# Antibody Fv variants against a halobacterial DUF7124 protein

The target was a DUF7124 domain-containing protein from Halobacteria, possibly a single domain of it.

Target sequence: MTSETMTLAFELAALQRTREPQAVVVDARRWAQHVGLLSADPDAADVFSAEHLVRRDFQVRSTFLSLRRLSSRFQTERHVLVGDASEQPESLPQDGWEYLGLEDAATAAGWDLEDPETTSRTRWSRWSDRVSRTRK

Starting Fv, numbered sequentially along each chain: VH: EVQLVESGGGLVQPGGSLRLSCAASGFTFSSYFMNWVRQAPGKGLEWVGQIMEIFGTSTTHYAESVKGRFTISRDDSKNSLYLQMNSLKTEDTAVYYCARQKKGRSKGIDYWGQGTTVTVSS VL: DIVMTQTPLSLSVTPGQPASISCKSSQSLLSYGRKTSLNWVLQKPGQSPQRLIYEASKRDSGVPDRFSGSGSGTDFTLKISRVEAEDVGVYYCMQHYDLYTFGQGTKLEIK

Folding the sequences together gives this model.
């Protein structure tokens, strides 16, 4: 007997907050049929995936059309987006998609998150985040 | 103190049904996936199945020898794990253990219950 | 299904002497982060199973340092440097790479 099948998409920003991104993705593959990334910056997602040895079943942009195409391509019973923000993005299709904030998803799945005090205070990390926003 | 206490074992005829319970205490039950493991008299350990509750739904897996006959469920509000056994066979005679596995990065089964005995005999 | 094969199935050891138990898996148990999905479990007479070793080589809390695990990939070994009377029981290797499978068990007895 099996339960509902799932396609699980992580926002890059959400996965970056996990202590061991590879471990999170491998754990998720135990119960999700497809696991991949959602990113506005595909080069950053490629670099991150190479650095952390993250295997992706897909990588798509953060747009309504990309998410719609993804749910058509992977016709599992559920499509779940794990994101960094507490509220879902406006680009998330209301039909066929569910949203979980990373902290809720991590609590439910037992994933370890980075300590905000030790990681988010690095000067390099803050500078990189500010530059990314201004270029877009 | 971590405890897992199985109950509901007993003597049953082939073709019968039996429901096992496992009461958990001393830890946050919702942080664990749960398993049933059995041991026939004089034999080794055999995994029976697991229940993984994640993102508001449950996923269950079963050994081929019990698939379609056994159903695992859990009730986190009661810190309890259940095994419904239907269409029992003499080969199902065993001590049944509940066993926990921490969610996230798995290190296998880290705690075993006391076991409850099921005897399937004419 | 991943098959786990233990040898020997029975072992008689003089107290104070070493013991060695082999476990072979039908496929690699190496997982992400270079971790190995292998446990060693002891069931003492009349007791429930208890984990001794996780990730092939790491001792669980409270396990004496005379127990050591080694190996990677498909070949694993549990060693007891000096067997004591309380070490009697049945030792199982268990994979958790894909669901769970146990070896047949190795019964350890004292001569």

All structures and outcomes here were computed, and none was measured.

## 1. VH F55Y

VH F55Y reduced predicted binding relative to the starting design, which remained the template, or best design so far. In CDR-H2, Phe55 had nestled among target Met6, Trp31, Leu100, Ala105, Ala108 and Trp111, with its backbone hydrogen-bonded to Arg78. The variant could not be placed reliably on the target. Tyrosine adds only a hydroxyl, so this hydrophobic pocket probably lacked room or a polar partner for it.

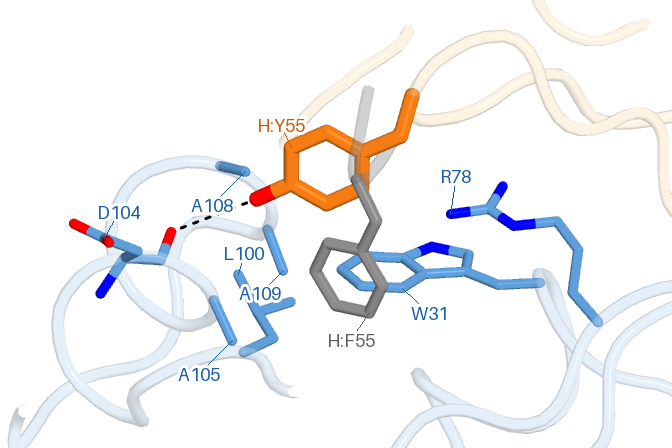
VH F55Y near target Trp31, Leu100 and Ala105, with the old side chain gray, the new one orange and target residues blue. Dashes in these pictures mark polar contacts in a single prediction; the text counts only contacts that most of the models share.

## 2. VH I54L + VL G33L

Predicted binding was reduced with VH I54L + VL G33L. VH Ile54 had rested against target Trp31 and Ala109, while VL Gly33 had only grazed target Gln22. No dependable complex emerged. Leucine's different branching may have spoiled the packing, or replacing glycine may have strained CDR-L1.

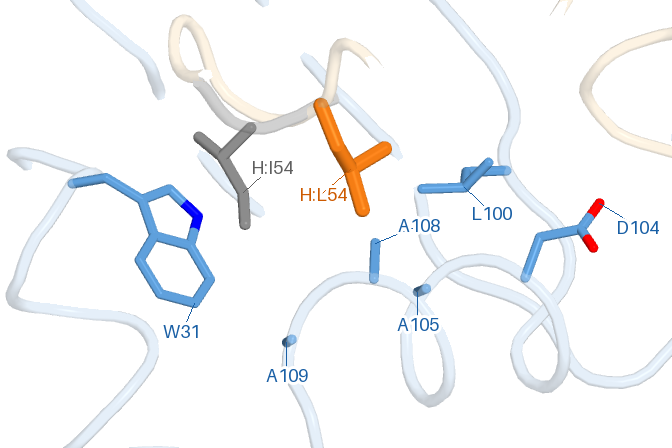
VH I54L beside target Trp31, Ala108 and Ala109.

## 3. VH T57R + VL Y32L

VH T57R + VL Y32L also reduced predicted binding. VH Thr57 had lain against target Arg78 and hydrogen-bonded to it, and VL Tyr32 had covered the target's helical Gln22, Ala23 and Val26. The variant's placement was uncertain. Repulsion between arginines and loss of a broad aromatic face were both plausible causes.

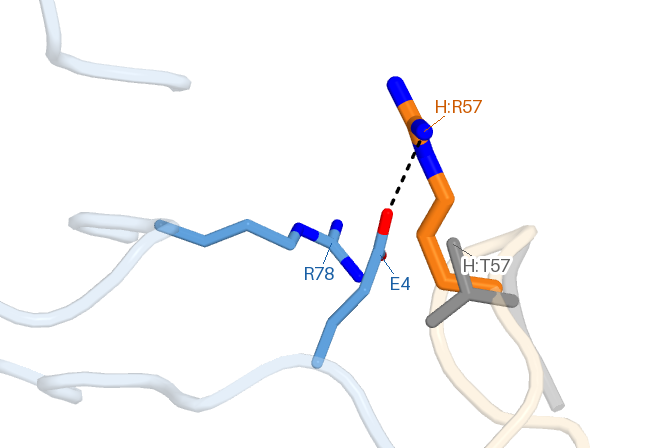
VH T57R with target Glu4 and Arg78.

## 4. VH F55N + VH S58R

The variant carrying VH F55N + VH S58R showed reduced predicted binding. VH Phe55 had filled the hydrophobic pocket, whereas VH Ser58 had merely brushed target Ser3. The new contacts could not be assigned. Small, polar asparagine seemed a poor replacement for the ring, though the arginine may have contributed.

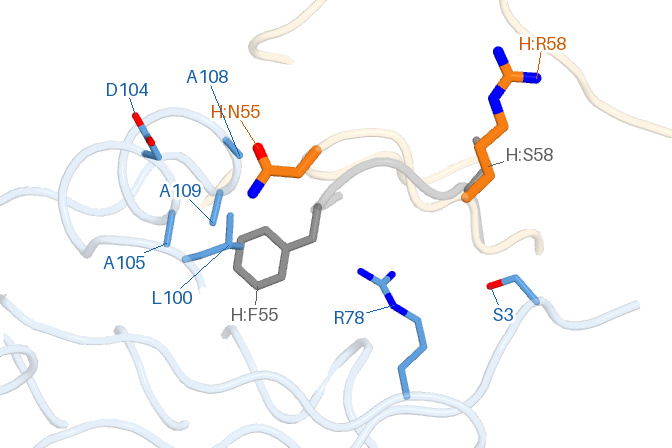
VH F55N + VH S58R overlaid on the template's pose, near target Ser3, Arg78, Leu100 and Ala105.

## 5. VH I54D + VH R105N

Together, VH I54D + VH R105N reduced predicted binding. In the template, VH Ile54 met target Trp31 and Ala109, and VH Arg105 in CDR-H3 formed a salt bridge with target Glu20. The variant had no well-defined binding mode. Either a charge against nonpolar surface or removal of the ion pair could have been responsible.

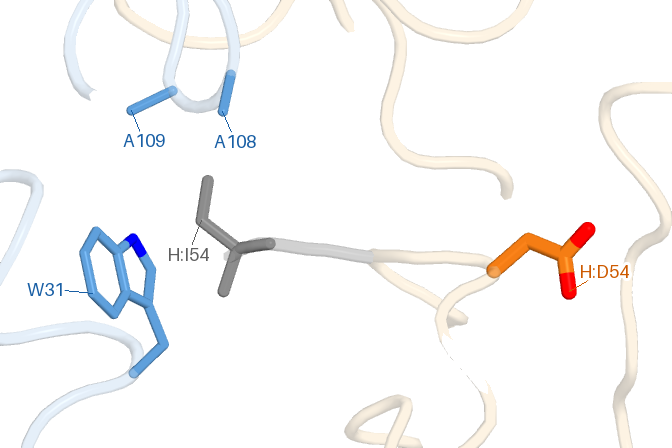
VH I54D overlaid on the template's pose, beside target Trp31, Ala108 and Ala109.

## 6. VL S37F + VL D98R

With VL S37F + VL D98R, predicted binding was reduced. Neither Ser37 in CDR-L1 nor Asp98 in CDR-L3 had touched the target consistently, and the variant yielded no trustworthy complex. The contacts did not explain this result.

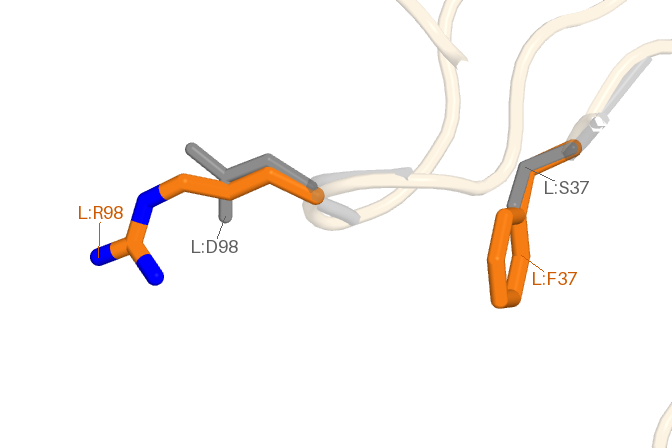
VL S37F + VL D98R overlaid on the template's pose, with no target residue close enough to draw.

## 7. VH T59R + VH G104H

VH T59R + VH G104H resulted in reduced predicted binding. VH Thr59 had leaned on target Ser3, and the backbone of VH Gly104 had hydrogen-bonded to target Arg30 and the Ala109 backbone. The variant's orientation was unresolved. Histidine may have disturbed that close approach of CDR-H3, but its effect was not isolated.

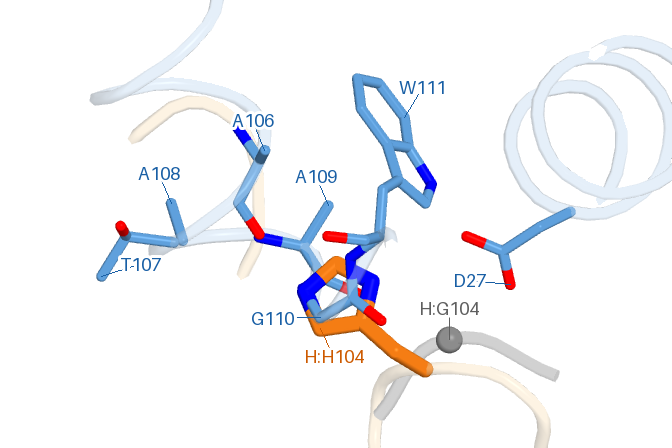
VH G104H overlaid on the template's pose, near target Asp27, Ala109, Gly110 and Trp111.

## 8. VH F55D

Predicted binding was reduced by VH F55D. The substitution removed the ring lodged among target Met6, Trp31, Leu100 and Trp111, and no reliable pose remained. Aspartate would leave much of that pocket empty and is costly to bury, which likely explained the loss.

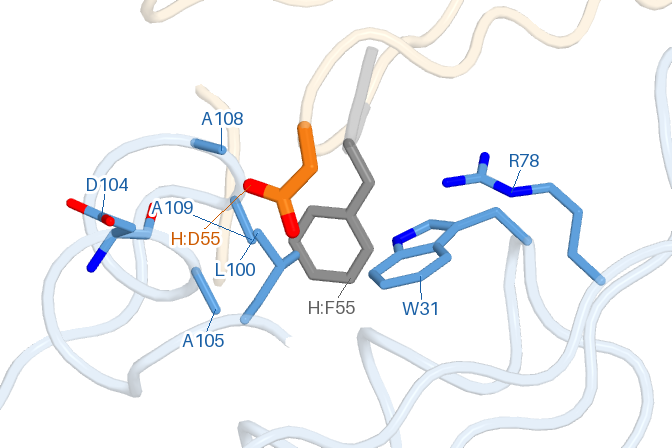
VH F55D overlaid on the template's pose, among target Trp31, Leu100, Asp104 and Ala105.

## 9. VH G104M

On its own, VH G104M reduced predicted binding, so the starting design was still the template. The glycine had made backbone hydrogen bonds to target Arg30 and Ala109, while the methionine's contacts could not be established. The loop probably relied on glycine's small size or flexibility to present its backbone to the target.

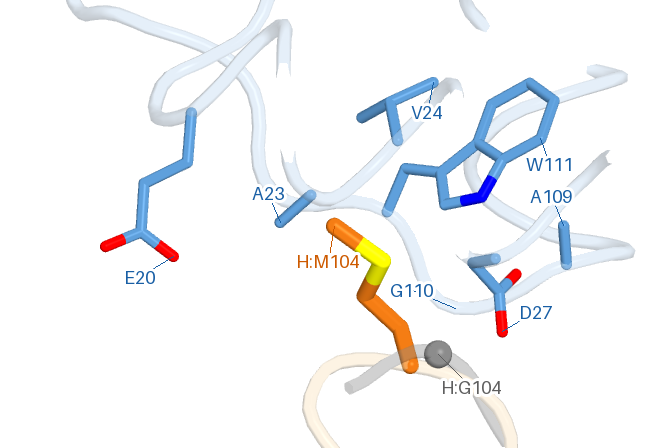
VH G104M near target Ala23, Asp27, Ala109 and Trp111.

## 10. VH F55H + VL Y32F

Combining VH F55H + VL Y32F reduced predicted binding. VH Phe55 had occupied the pocket, and VL Tyr32 had lain across target Gln22, Ala23 and Val26. Both positions stayed aromatic, yet the modelled complex became unreliable. Histidine's polarity was a likely cause, in line with the earlier VH Phe55 substitutions, although the missing tyrosine hydroxyl could also have mattered.

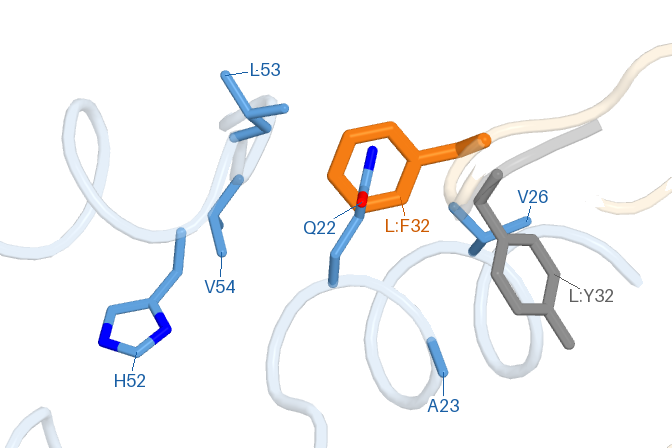
VL Y32F overlaid on the template's pose, beside target Gln22, Ala23, Val26 and Leu53.

## 11. VH T59V + VL K35F

VH T59V + VL K35F improved predicted binding, and this variant became the template. VH Thr59 had rested on target Ser3, whereas Val59 lightly touched target Trp31. VL Lys35 had lacked a consistent partner, and Phe35 just reached target Glu20. Elsewhere, VH Phe55 gained packing against target Ala109, and VL Arg34 formed a salt bridge with target Glu20.

The new side chains made so little contact that they may have acted by settling the neighboring loops. Neither could be credited alone.

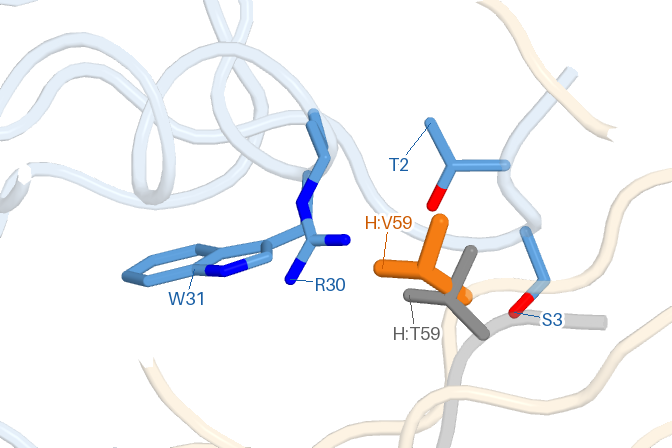
VH T59V with target Ser3, Arg30 and Trp31.

## 12. VH Q101E

Predicted binding was greatly improved by VH Q101E, which was carried into the template. In CDR-H3, Gln101 had only skimmed the target's helical Arg30, but Glu101 formed a salt bridge with it. Glutamate is nearly the same size as glutamine, so charge complementarity was the likely source of the gain. It came despite the loss of a hydrogen bond from VH Thr57 to target Glu4 and of the bridge from VL Arg34 to target Glu20.

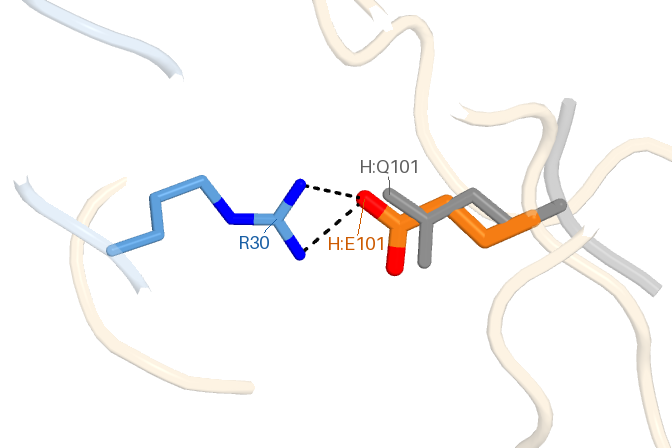
VH Q101E beside target Arg30.

## 13. VH G56Q + VL R34G

VH G56Q + VL R34G left predicted binding essentially unchanged, and neither substitution was kept. VH Gly56 had made marginal contact with target Arg78, while Gln56 hydrogen-bonded to it through the backbone. VL Arg34 had hydrogen-bonded to target Gln22 and packed against Gln22 and Leu53, all of which glycine gave up. The gain and loss may have cancelled, or both may have mattered little.

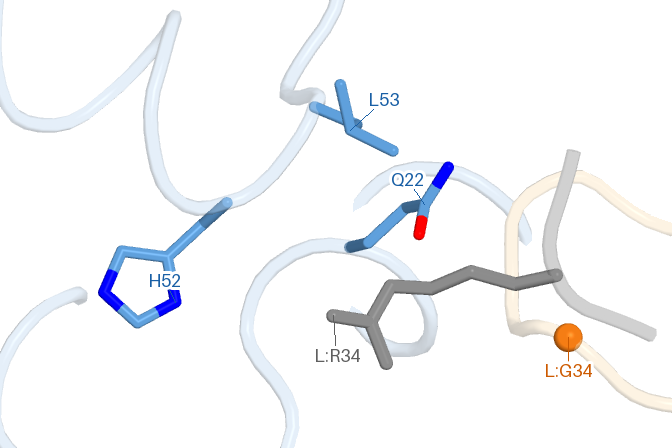
VL R34G with target Gln22, His52 and Leu53.

## 14. VH M52L + VH S106L

With VH M52L + VH S106L, predicted binding was improved, and both entered the template. VH Leu52 packed against target Arg30 and Trp31, as methionine had. VH Ser106 had scarcely reached target Arg30, whereas Leu106 lay along Ala23, Val26 and Asp27 of the same helix. Covering this partly nonpolar face plausibly helped, though the substitutions were not tested separately.

VH Val59 also gained packing against target Thr5, while VH Phe33 lost its packing against target Arg30. VH Arg105 moved its salt bridge from target Glu20 to Asp112 and no longer rested on Ala23.

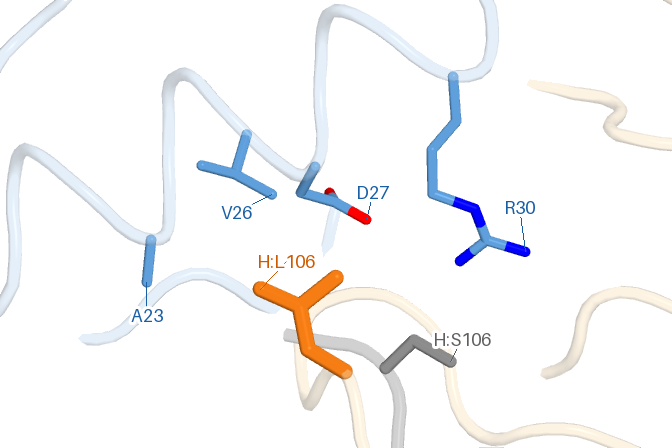
VH S106L along target Ala23, Val26, Asp27 and Arg30.

## 15. VH G104M + VL S31T

VH G104M + VL S31T reduced predicted binding, and the template was retained. VH Met104 pressed against target Ala23, Val24, Asp27, Gly110 and Trp111, but glycine's backbone hydrogen bond to target Ala109 was gone. VL position 31 exchanged a glancing contact with target Gln22 for one with Val26. Elsewhere, VH Phe33 regained packing against target Arg30, VH Lys103 hydrogen-bonded to the target Ala108 backbone, and VL Phe35 lost packing against target Gln22.

Taken with variant 9, this suggested that added packing did not compensate for losing glycine's backbone fit, although the threonine may have shared in the loss.

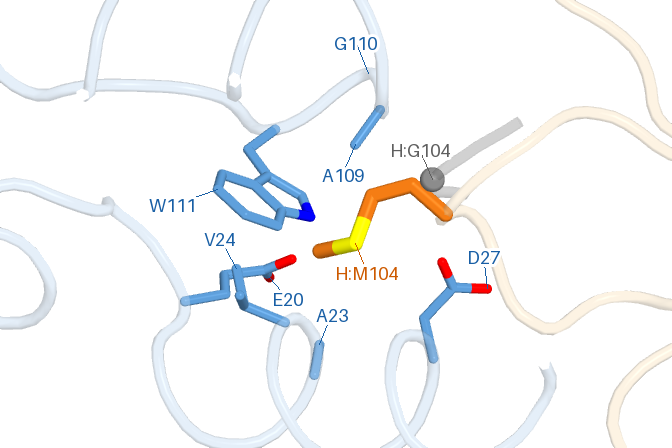
VH G104M among target Ala23, Val24, Asp27, Ala109, Gly110 and Trp111.

## The best design and what the predictions favored

Variant 14 ranked highest, with a confidently modelled interface and greatly improved predicted binding over the start. It carried VH M52L + VH T59V + VH Q101E + VH S106L + VL K35F.

Final Fv: VH: EVQLVESGGGLVQPGGSLRLSCAASGFTFSSYFMNWVRQAPGKGLEWVGQILEIFGTSVTHYAESVKGRFTISRDDSKNSLYLQMNSLKTEDTAVYYCAREKKGRLKGIDYWGQGTTVTVSS VL: DIVMTQTPLSLSVTPGQPASISCKSSQSLLSYGRFTSLNWVLQKPGQSPQRLIYEASKRDSGVPDRFSGSGSGTDFTLKISRVEAEDVGVYYCMQHYDLYTFGQGTKLEIK

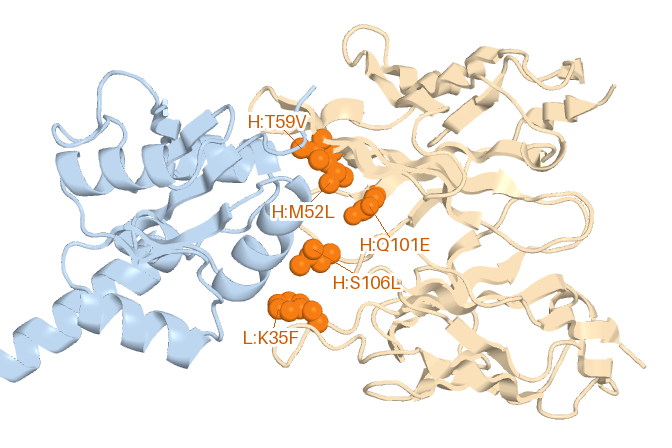
The whole final complex, with the target pale blue, the binder pale orange and side chains that differ from the start as orange spheres.

The predictions favored a hydrophobic CDR-H2, with VH Phe55 in the target pocket lined by Met6, Trp31, Leu100 and Trp111. The aliphatic VH Leu52, Ile54 and Val59 gathered around target Trp31, joined by VH Phe33 from CDR-H1.

In CDR-H3, the clearest gain came from an acidic side chain, VH Glu101, opposite target Arg30. Glycine was favored at VH 104, where the backbone paired with target Ala109. With support only from paired substitutions, the predictions also favored a basic VH Arg105 near target Glu20 or Asp112, and nonpolar or aromatic cover for the target helix from Gln22 to Asp27, supplied by VH Leu106, VL Tyr32 and VL Phe35.

The predictions argued against polar or charged groups at VH 55, even a tyrosine hydroxyl, and against bulky side chains at VH 104. More tentatively, they disfavored replacing VH Ile54 or placing arginine at VH 57 beside target Arg78.